Substitutions in a minibinder against an actinomycete protein

The target is the mycothiol-dependent maleylpyruvate isomerase metal-binding domain-containing protein from Actinomycetes.

Target sequence: MGGDRNHAGRQQAGHAQEVREVRVTPAPDRSWLDLLRTQAERFAQVVEHGDPAREVISCPGWTLRDLTDHLGGVHQWAAHAVVEGDPSLEPEPAPPAGAAGLAAWYRRYATTLVDVLTARPAEAPAWTLDRDDRTAGFWRRRQVHEVTMHLWDAEHALGMAQPIEPALAGTAWRRSSTSCTRVRYGWGVRQLGRPPSGSRHRTSTRAS

Starting minibinder, 76 residues: MTKEEKAKKKEMKGLYYLVKNFKDYLTEDEIREMLKYIFEEYGDDPDYTIDDIDDMDEDEMIDLIKSRAKDYLEEN

In silico complex, binder last:
Amino acid sequence: MGGDRNHAGRQQAGHAQEVREVRVTPAPDRSWLDLLRTQAERFAQVVEHGDPAREVISCPGWTLRDLTDHLGGVHQWAAHAVVEGDPSLEPEPAPPAGAAGLAAWYRRYATTLVDVLTARPAEAPAWTLDRDDRTAGFWRRRQVHEVTMHLWDAEHALGMAQPIEPALAGTAWRRSSTSCTRVRYGWGVRQLGRPPSGSRHRTSTRAS
Amino acid sequence: MTKEEKAKKKEMKGLYYLVKNFKDYLTEDEIREMLKYIFEEYGDDPDYTIDDIDDMDEDEMIDLIKSRAKDYLEEN
């Protein structure tokens, strides 16, 4: 655990200021679908031209294959939550394929998710963890943020990292503050600035 | 069984399935949000408050989700 000896991780004041000046200005839900389609294809391209065994520095312990498996799995989960209205799924795992096969697998599930979401209005009912937003629109936004975060992870691992688009900059400043922790923004966009009110520690006499 | 009770049973089966088979796809924060959801939707735990969840590690949270789901499904 030697991360606290690295002052480079603390030299993001200038970057954070630039990201902070860019605001997330989401267009109507149709714009979310266009973003999802674009970002997912960019991710697929990175996977297709990358090395599946490459370590993802921002996600310690993961290879590019593991990152791809994760993202394709969450796409399958989102599609299931929209179609079936419950949080369960047995996802098809990423195959033990090379880069092209891995990319093709990912594209299949990204396309399925886009098709499922396109077939429904944003207000269509869906299962979500956000009790105040049980709609397909939640998944449109959540999946854009998931893909955007993991696109950055993949590009960074391959030395291809690009500035995150201004429309998604809110996600970026959360990203630069933590390693692989990312999804709270997409999960509950309306609650992003709401801190927990309770204590995070207590003593318990219950035997374990 | 009412429509609401059937929906809750399906949801708890789903959440149990998700953490049992999906934990490697979920971040610790996602698992924490899932457990908080269970507290909010399925009521109090006799030994823990929702605020205690902030101090649990990933394995503790997974174990609690599993046990809460199993208890609910056995009682309903």
């Amino acid at each position: 655990m030697g991360g606290d000896r690295n002052h480079a991780g603390r030299q993001q004041a200038g970057h954070a200021q630039e990201v902070r000046e860019v605001r997330v200005t989401p267009a109507p839900d149709r714009s979310w679908l266009d973003l999802l389609r674009t970002q997912a294809e960019r991710f697929a391209q990175v996977v297709e031209h990358g090395d599946p065994a490459r370590e993802v520095i921002s996600c310690p312990g993961w290879t590019l294959r593991d990152l791809t498996d994760h993202l394709g799995g969450v796409h399958q989960w989102a599609a299931h939550a929209v179609v079936e209205g419950d949080p369960s799924l047995e996802p098809e795992p990423a195959p033990p394929a090379g880069a092209a096969g891995l990319a093709a697998w990912y594209r299949r599930y990204a396309t399925t998710l886009v098709d499922v979401l396109t077939a429904r209005p944003a207000e269509a009912p869906a299962w979500t963890l956000d009790r105040d937003d049980r709609t397909a629109g939640f998944w449109r936004r959540r999946q854009v943020h998931e893909v955007t975060m993991h696109l950055w992870d993949a590009e960074h691992a391959l030395g291809m990292a690009q500035p995150i688009e201004p429309a998604l900059a809110g996600t970026a400043w959360r990203r630069s503050s933590t390693s692989c922790t990312r999804v709270r923004y997409g999960w509950g966009v309306r609650q992003l600035g709401r801190p927990p009110s309770g204590s995070r520690h207590r003593t318990s006499t219950r035997a374990s | 069984m009412t429509k609401e009770e059937k929906a809750k049973k399906k949801e708890m089966k789903g959440l149990y399935y998700l953490v049992k088979n999906f934990k490697d796809y979920l971040t610790e924060d996602e698992i924490r949000e899932m457990l908080k959801y269970i507290f909010e939707e399925y009521g109090d735990d006799p030994d823990y408050t929702i605020d205690d969840i902030d101090d649990m590690d990933e394995d503790e949270m997974i174990d609690l989700i599993k046990s809460r789901a199993k208890d609910y499904l056995e009682e309903n």

Every structure and binding outcome here comes from computation, with no experimental measurement behind it.

1. The first candidate combines F22->L, E33->D and Y37->F. In the starting binder, loop residue F22 rests against target G73, L89 and P91. On the second helix, E33 touches target W187, while Y37 lies against target L129 and R131 and hydrogen-bonds to R134. Predicted affinity increases, and all three substitutions are carried forward. The binder shifts, leaving L22 grazing target H70, D33 grazing target R131, and F37 against that same arginine. These sparser contacts do not explain the gain, and no single substitution can take the credit.

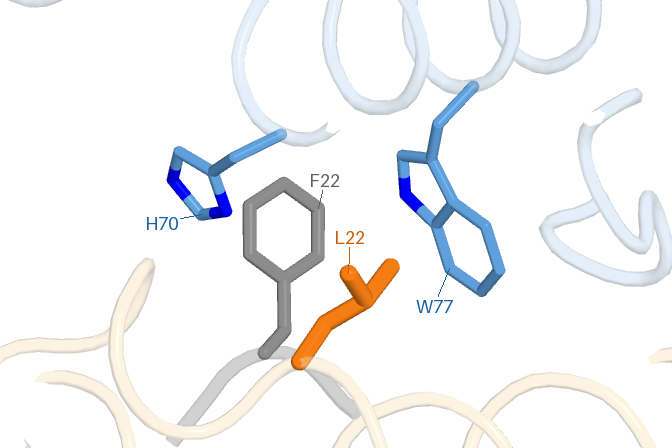
F22->L near target H70 and W77, with the earlier binder overlaid on the new pose, the old side chain in gray, the new one in orange and target residues in blue. Throughout, dashed lines are the polar contacts of just the one model drawn; the discussion ignores those that don't recur across predictions.

2. L18->W enlarges a leucine on the binder's first helix that sits against target W77. This candidate is predicted to bind worse than the best design so far, so leucine stays. The tryptophan still meets target W77, but the binder moves, suggesting that the bulky ring is harder to fit into this hydrophobic contact.

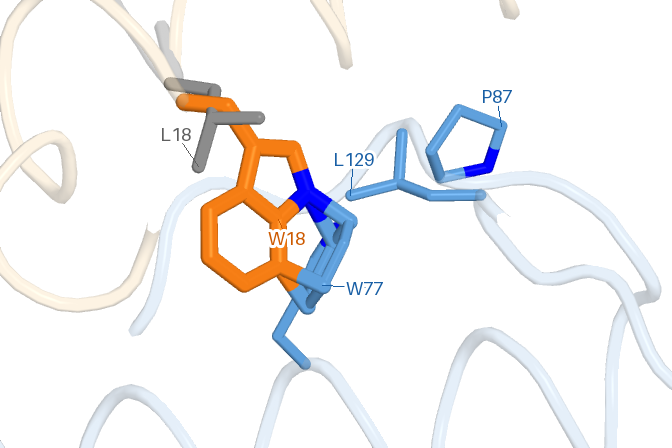
L18->W beside target W77, P87 and L129.

3. Y25->H and T27->N alter the loop between the binder's first two helices. In the current pose, Y25 contacts target V74, L129, R142 and E146, and hydrogen-bonds to Q143 and, through its own backbone, to R142. Binder T27 only brushes target R174. The pair underperforms in silico and is dropped. In a shifted pose, H25 hydrogen-bonds to target H70 and touches H150, while N27 skims target R182. The smaller histidine probably cannot replace tyrosine's broad contact, although its effect is not separated from that of N27.

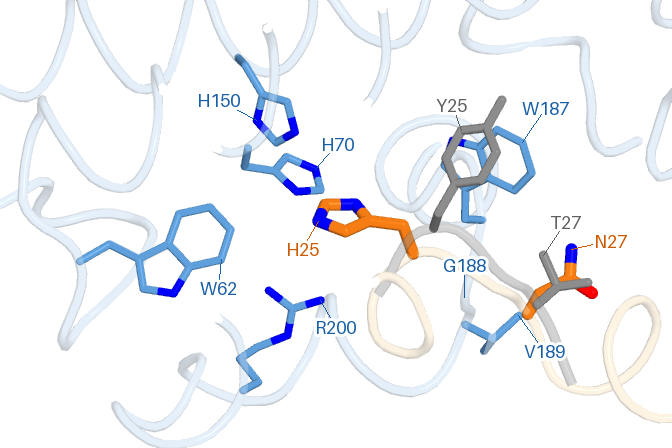
Y25->H and T27->N, with the earlier binder overlaid on the new pose, among target residues including W62, H70 and H150.

4. E30->W replaces a second-helix glutamate that forms a salt bridge with target R142. Predicted affinity decreases, and glutamate is retained. The tryptophan contacts target W77, L129, R142 and E146 and hydrogen-bonds to E146, but the binder now adopts a different pose. Touching more residues need not help: the new arrangement apparently fails to make up for the charge pair and the pose it replaces.

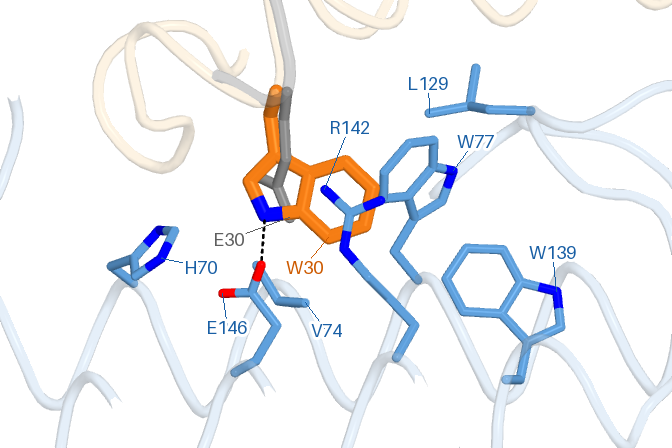
E30->W, with the earlier binder overlaid on the new pose, near target residues including W77, L129, R142 and E146.

5. F37->Y returns the starting residue to a second-helix position where phenylalanine leans on target R131. The candidate is predicted to bind better and becomes the best design so far. The pose shifts, and tyrosine leans on the same arginine. Its hydroxyl may suit these polar surroundings, though no new hydrogen bond appears to support that idea. The result also suggests that the first candidate gained despite Y37->F.

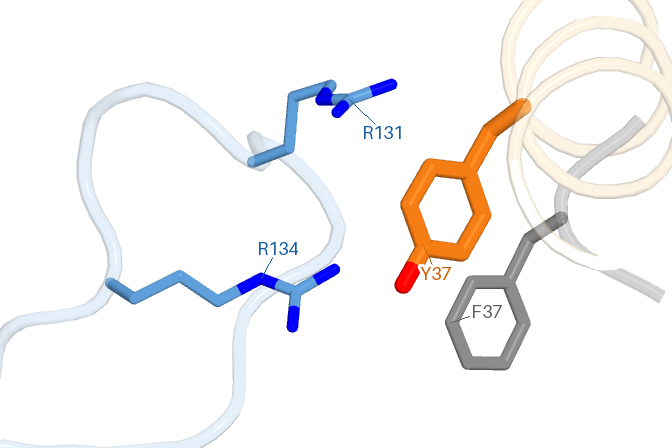
F37->Y beside target R131 and R134.

6. This candidate carries K10->H, E41->S and E60->H. On the first helix, K10 hydrogen-bonds to the backbone of target E84 and touches D86. Binder E41, on the second helix, grazes target R131, and E60, on the fourth, has no consistent target contact. Predicted affinity decreases sharply, and none of the three is kept. The binder cannot be placed reliably, so there are no new contacts to interpret. Losing a long, positive side chain beside acidic target residues is one plausible cause, but the other substitutions may contribute.

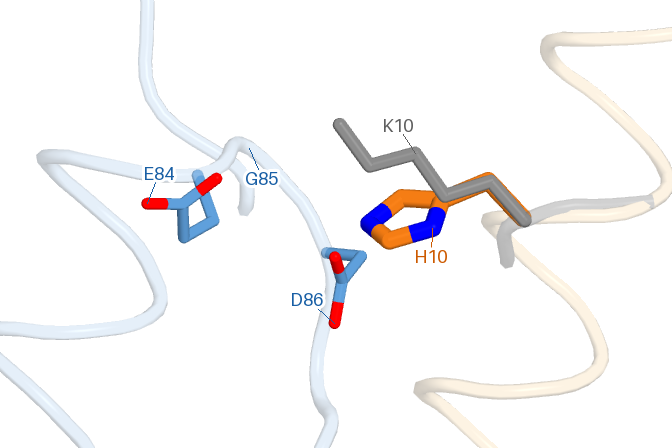
K10->H near target E84, G85 and D86, with the variant overlaid on the earlier design's pose.

7. E11->L puts a hydrophobic side chain on the first helix, where glutamate lies against target W127, hydrogen-bonds to it and forms a salt bridge with R134. The candidate underperforms by a wide margin in silico and is set aside. Leucine touches target P87 instead, and the shifted binder brings Y17 against target L89 and L22 against target W77. Those additions seem a poor exchange for polar interactions that leucine cannot make.

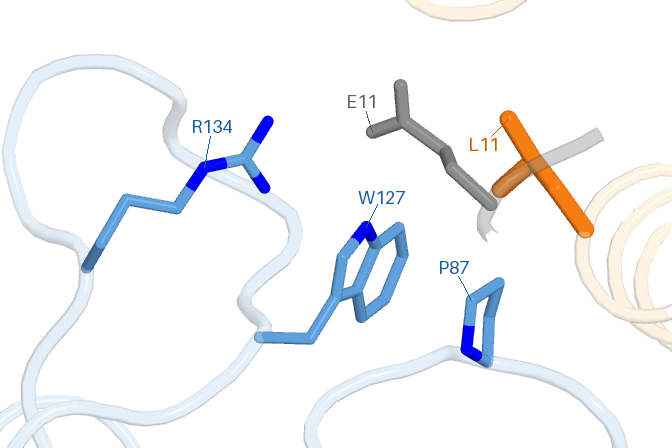
E11->L among target P87, W127 and R134.

8. K20->E, Y37->F and E75->D come together. Binder Y37 rests on target R131, while neither K20 on the first helix nor E75 on the fourth holds a lasting target contact. This combination is predicted to bind much worse and is discarded. The pose shifts, F37 only just reaches target R131, and binder E20 and D75 remain unengaged. The direction agrees with the preference for tyrosine in candidate 5, but the contacts do not explain the size of the loss.

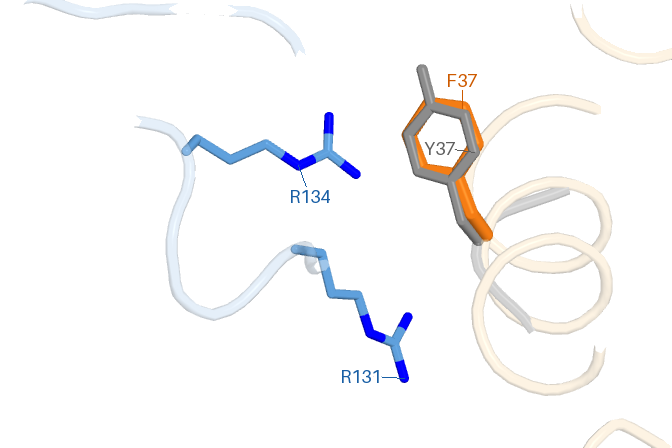
Y37->F near target R131 and R134, with the earlier binder overlaid on the new pose.

9. E30->G removes the second-helix side chain that touches target L129 and pairs with R142. A large decrease in predicted affinity follows, so E30 stays. Glycine merely brushes target W187. As the binder moves, Y25 loses its contact with target W77 and its backbone hydrogen bond to R142, and binder L26 leaves target L129. New contacts from binder K10, K13 and L15 to target D86, S88 and W187, respectively, do not compensate. Both tryptophan and glycine forfeit the salt bridge, which points to a need for negative charge here; glycine may also loosen the helix.

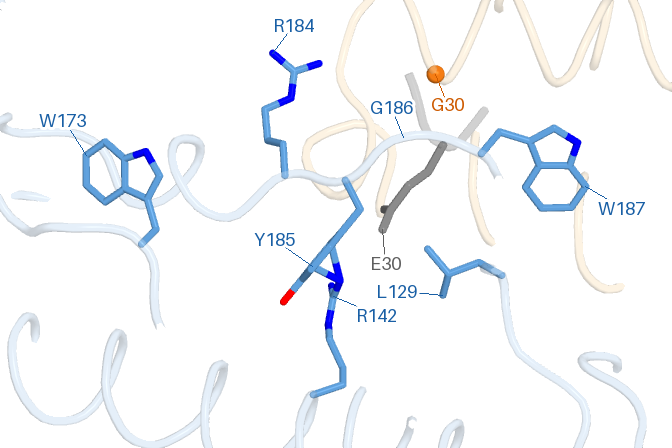
E30->G with target residues including L129, R142 and W187.

10. L22->Q makes a loop residue polar, and E40->I makes a second-helix residue hydrophobic. Beforehand, L22 has no stable target contact and E40 forms a salt bridge with target R131. The candidate strongly outperforms the best design so far in silico, and both substitutions are carried forward. Q22 makes only glancing contact with target L89, as does I40 with target R131. Elsewhere, the shifted binder gains a salt bridge from K10 to target D86, a contact from L18 to target P87, and a hydrogen bond from N21 to the backbone of target L89. The benefit probably comes from this reseating of the first helix, though either substitution, or both, could be responsible.

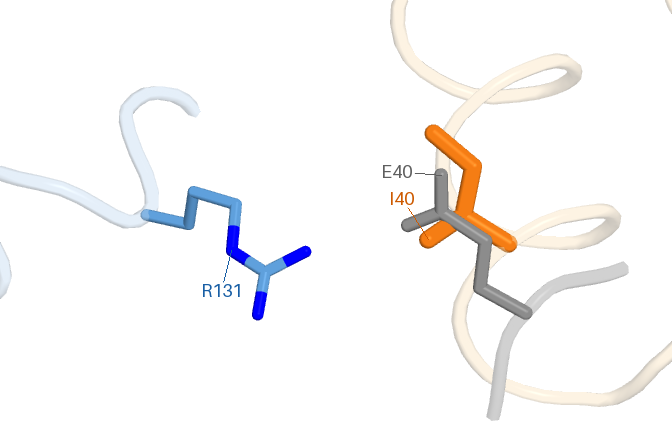
E40->I beside target R131.

11. E11->M, L18->F and E60->T are tested together. Binder E11 engages target W127 and R134, binder L18 nestles among target W77, P87 and L89, and binder E60 has no regular partner on the target. Predicted binding is far worse, and the candidate is dropped. No dependable pose emerges. Removing the charge at position 11 and enlarging position 18 both echo earlier losses, so each may play a part.

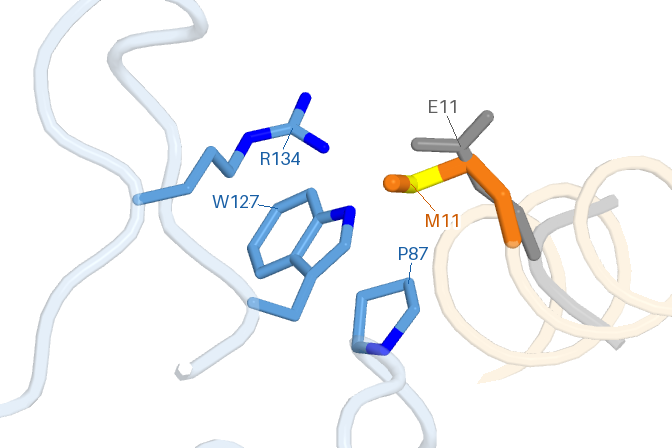
E11->M near target P87, W127 and R134, with the variant overlaid on the earlier design's pose.

12. N21->K and D24->S change the end of the first helix and the following loop. N21 hydrogen-bonds to the backbone of target L89 and touches both L89 and P91, while D24 lies against target W62. The pair underperforms in silico and is not kept. K21 finds no steady partner, and the backbone of S24 hydrogen-bonds to target S179. Binder Y17 and E30 gain contacts in the shifted pose, but E11 no longer lies against target W127, L18 leaves target L89, and K23 loses its backbone hydrogen bond to target H70. The short asparagine amide may fit the target backbone better than a long lysine, although the two substitutions are not tested apart.

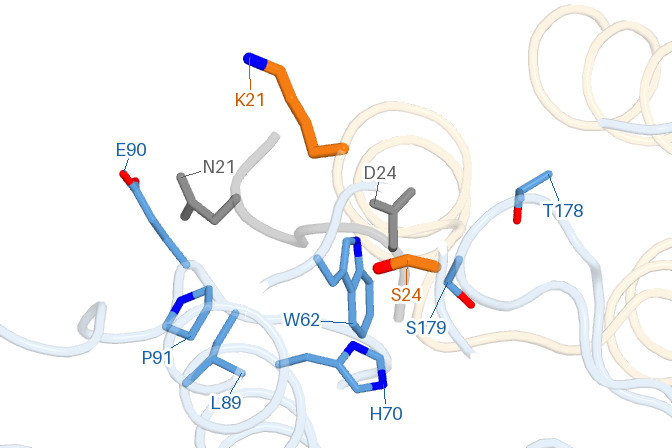
N21->K and D24->S with target residues including W62, L89, P91 and S179.

13. E11->D shortens the acidic side chain that engages target W127 and R134, and Y48->N changes a binder loop residue with no persistent target contact. Predicted affinity decreases steeply, leaving the best design so far unchanged. D11 keeps the hydrogen bond and salt bridge but no longer rests against target W127. Binder K10 trades target E84 and D86 for G85, and binder Y17 meets target W77. The shorter acid may pull the first helix out of position, implying that reach matters as well as charge, but an effect of N48 cannot be excluded.

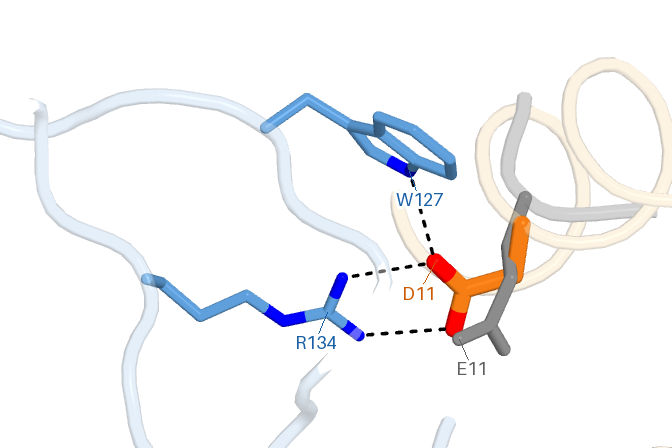
E11->D beside target W127 and R134, with the earlier binder overlaid on the new pose.

14. E11->Y, L15->W and D24->R each introduce a larger side chain. E11 bonds to target W127 and R134, its first-helix neighbour L15 sits against target P87 and W127, and loop residue D24 touches target W62. The candidate is predicted to bind far worse and is rejected. Its placement is too uncertain to assign contacts. The lost charge at position 11 and crowding around target W127 are reasonable suspects, but neither is isolated.

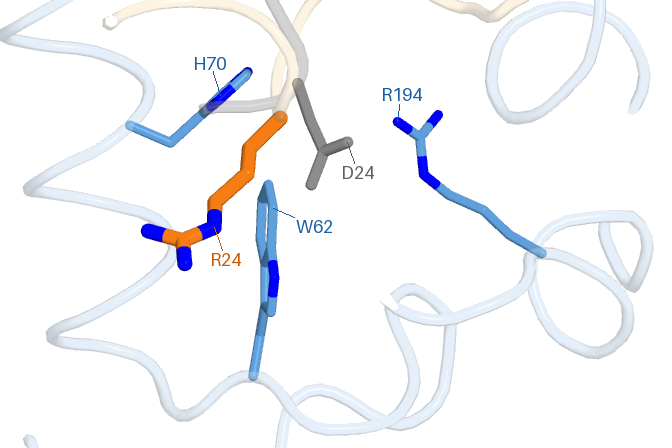
D24->R near target W62, H70 and R194, with the variant overlaid on the earlier design's pose.

15. A7->R replaces a first-helix alanine that makes no sustained contact with the target. Predicted affinity decreases, so alanine remains. The pose shifts, and the new arginine lies close to target R134. Repulsion between the positive charges is the likely cost, showing how a position outside the interface can matter once its side chain grows.

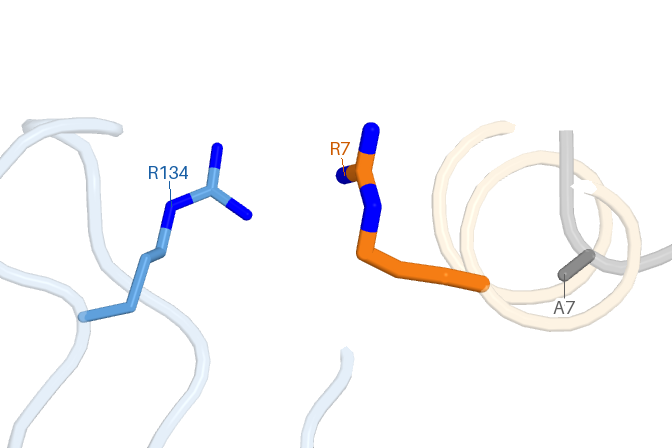
A7->R beside target R134.

16. This candidate combines L18->A, K23->R and Y48->F. L18 contacts target W77, P87 and L89, the backbone of loop residue K23 hydrogen-bonds to target H70, and binder Y48 has no settled target contact. In silico it underperforms heavily, and it is not carried forward. In a different pose, A18 touches only target P87, and R23 sits near the like charge of target R194. Reduced hydrophobic contact and repulsion could both contribute.

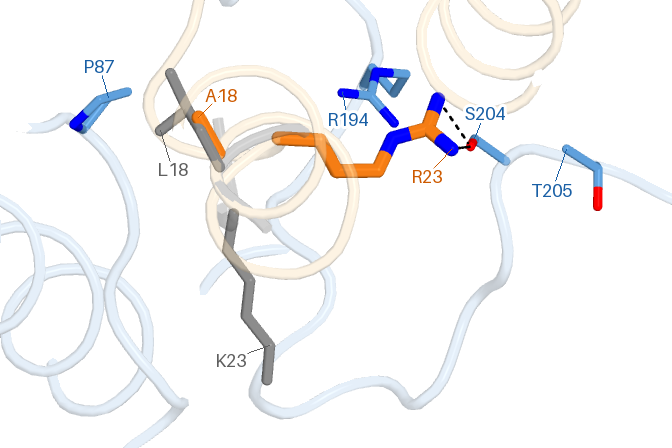
L18->A and K23->R near target P87, R194, S204 and T205, with the earlier binder overlaid on the new pose.

Candidate 10 is the best design overall. It differs from the start by F22->Q, E33->D and E40->I, is predicted to bind much better, and has a confidently modelled interface.

Final sequence: MTKEEKAKKKEMKGLYYLVKNQKDYLTEDEIRDMLKYIFIEYGDDPDYTIDDIDDMDEDEMIDLIKSRAKDYLEEN

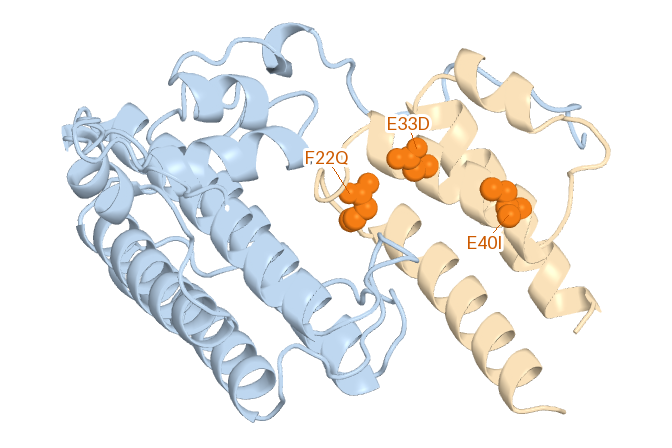
The whole final complex, with the target in pale blue, the binder in pale orange and the side chains that differ from the start as orange spheres.

The predictions favor a first helix that pairs charges around a moderately sized hydrophobic patch. Lysine at binder position 10 meets target E84 and D86, while glutamate at 11 has the charge and reach for target W127 and R134. Leucines at 15 and 18 together cover target W77, P87, L89 and W127, and asparagine at 21 bonds to the backbone of target L89.

In the binder's loop, the models favor tyrosine at 25, spread across target H70, G73, V74, W77 and L89, with leucine at 26 against target W77 and L129. On the second helix, they favor glutamate at 30 for target R142 and tyrosine at 37 against target R131, which also pairs with binder E41. Glutamine at 22 and isoleucine at 40 are favored as a pair, apparently for how they seat the binder. The predictions argue against removing the acids at 11 and 30, placing tryptophan at 18, or bringing positive charge near target R134. Less certainly, because these came with other substitutions, they also disfavor shortening the side chains at 11, 18 and 25.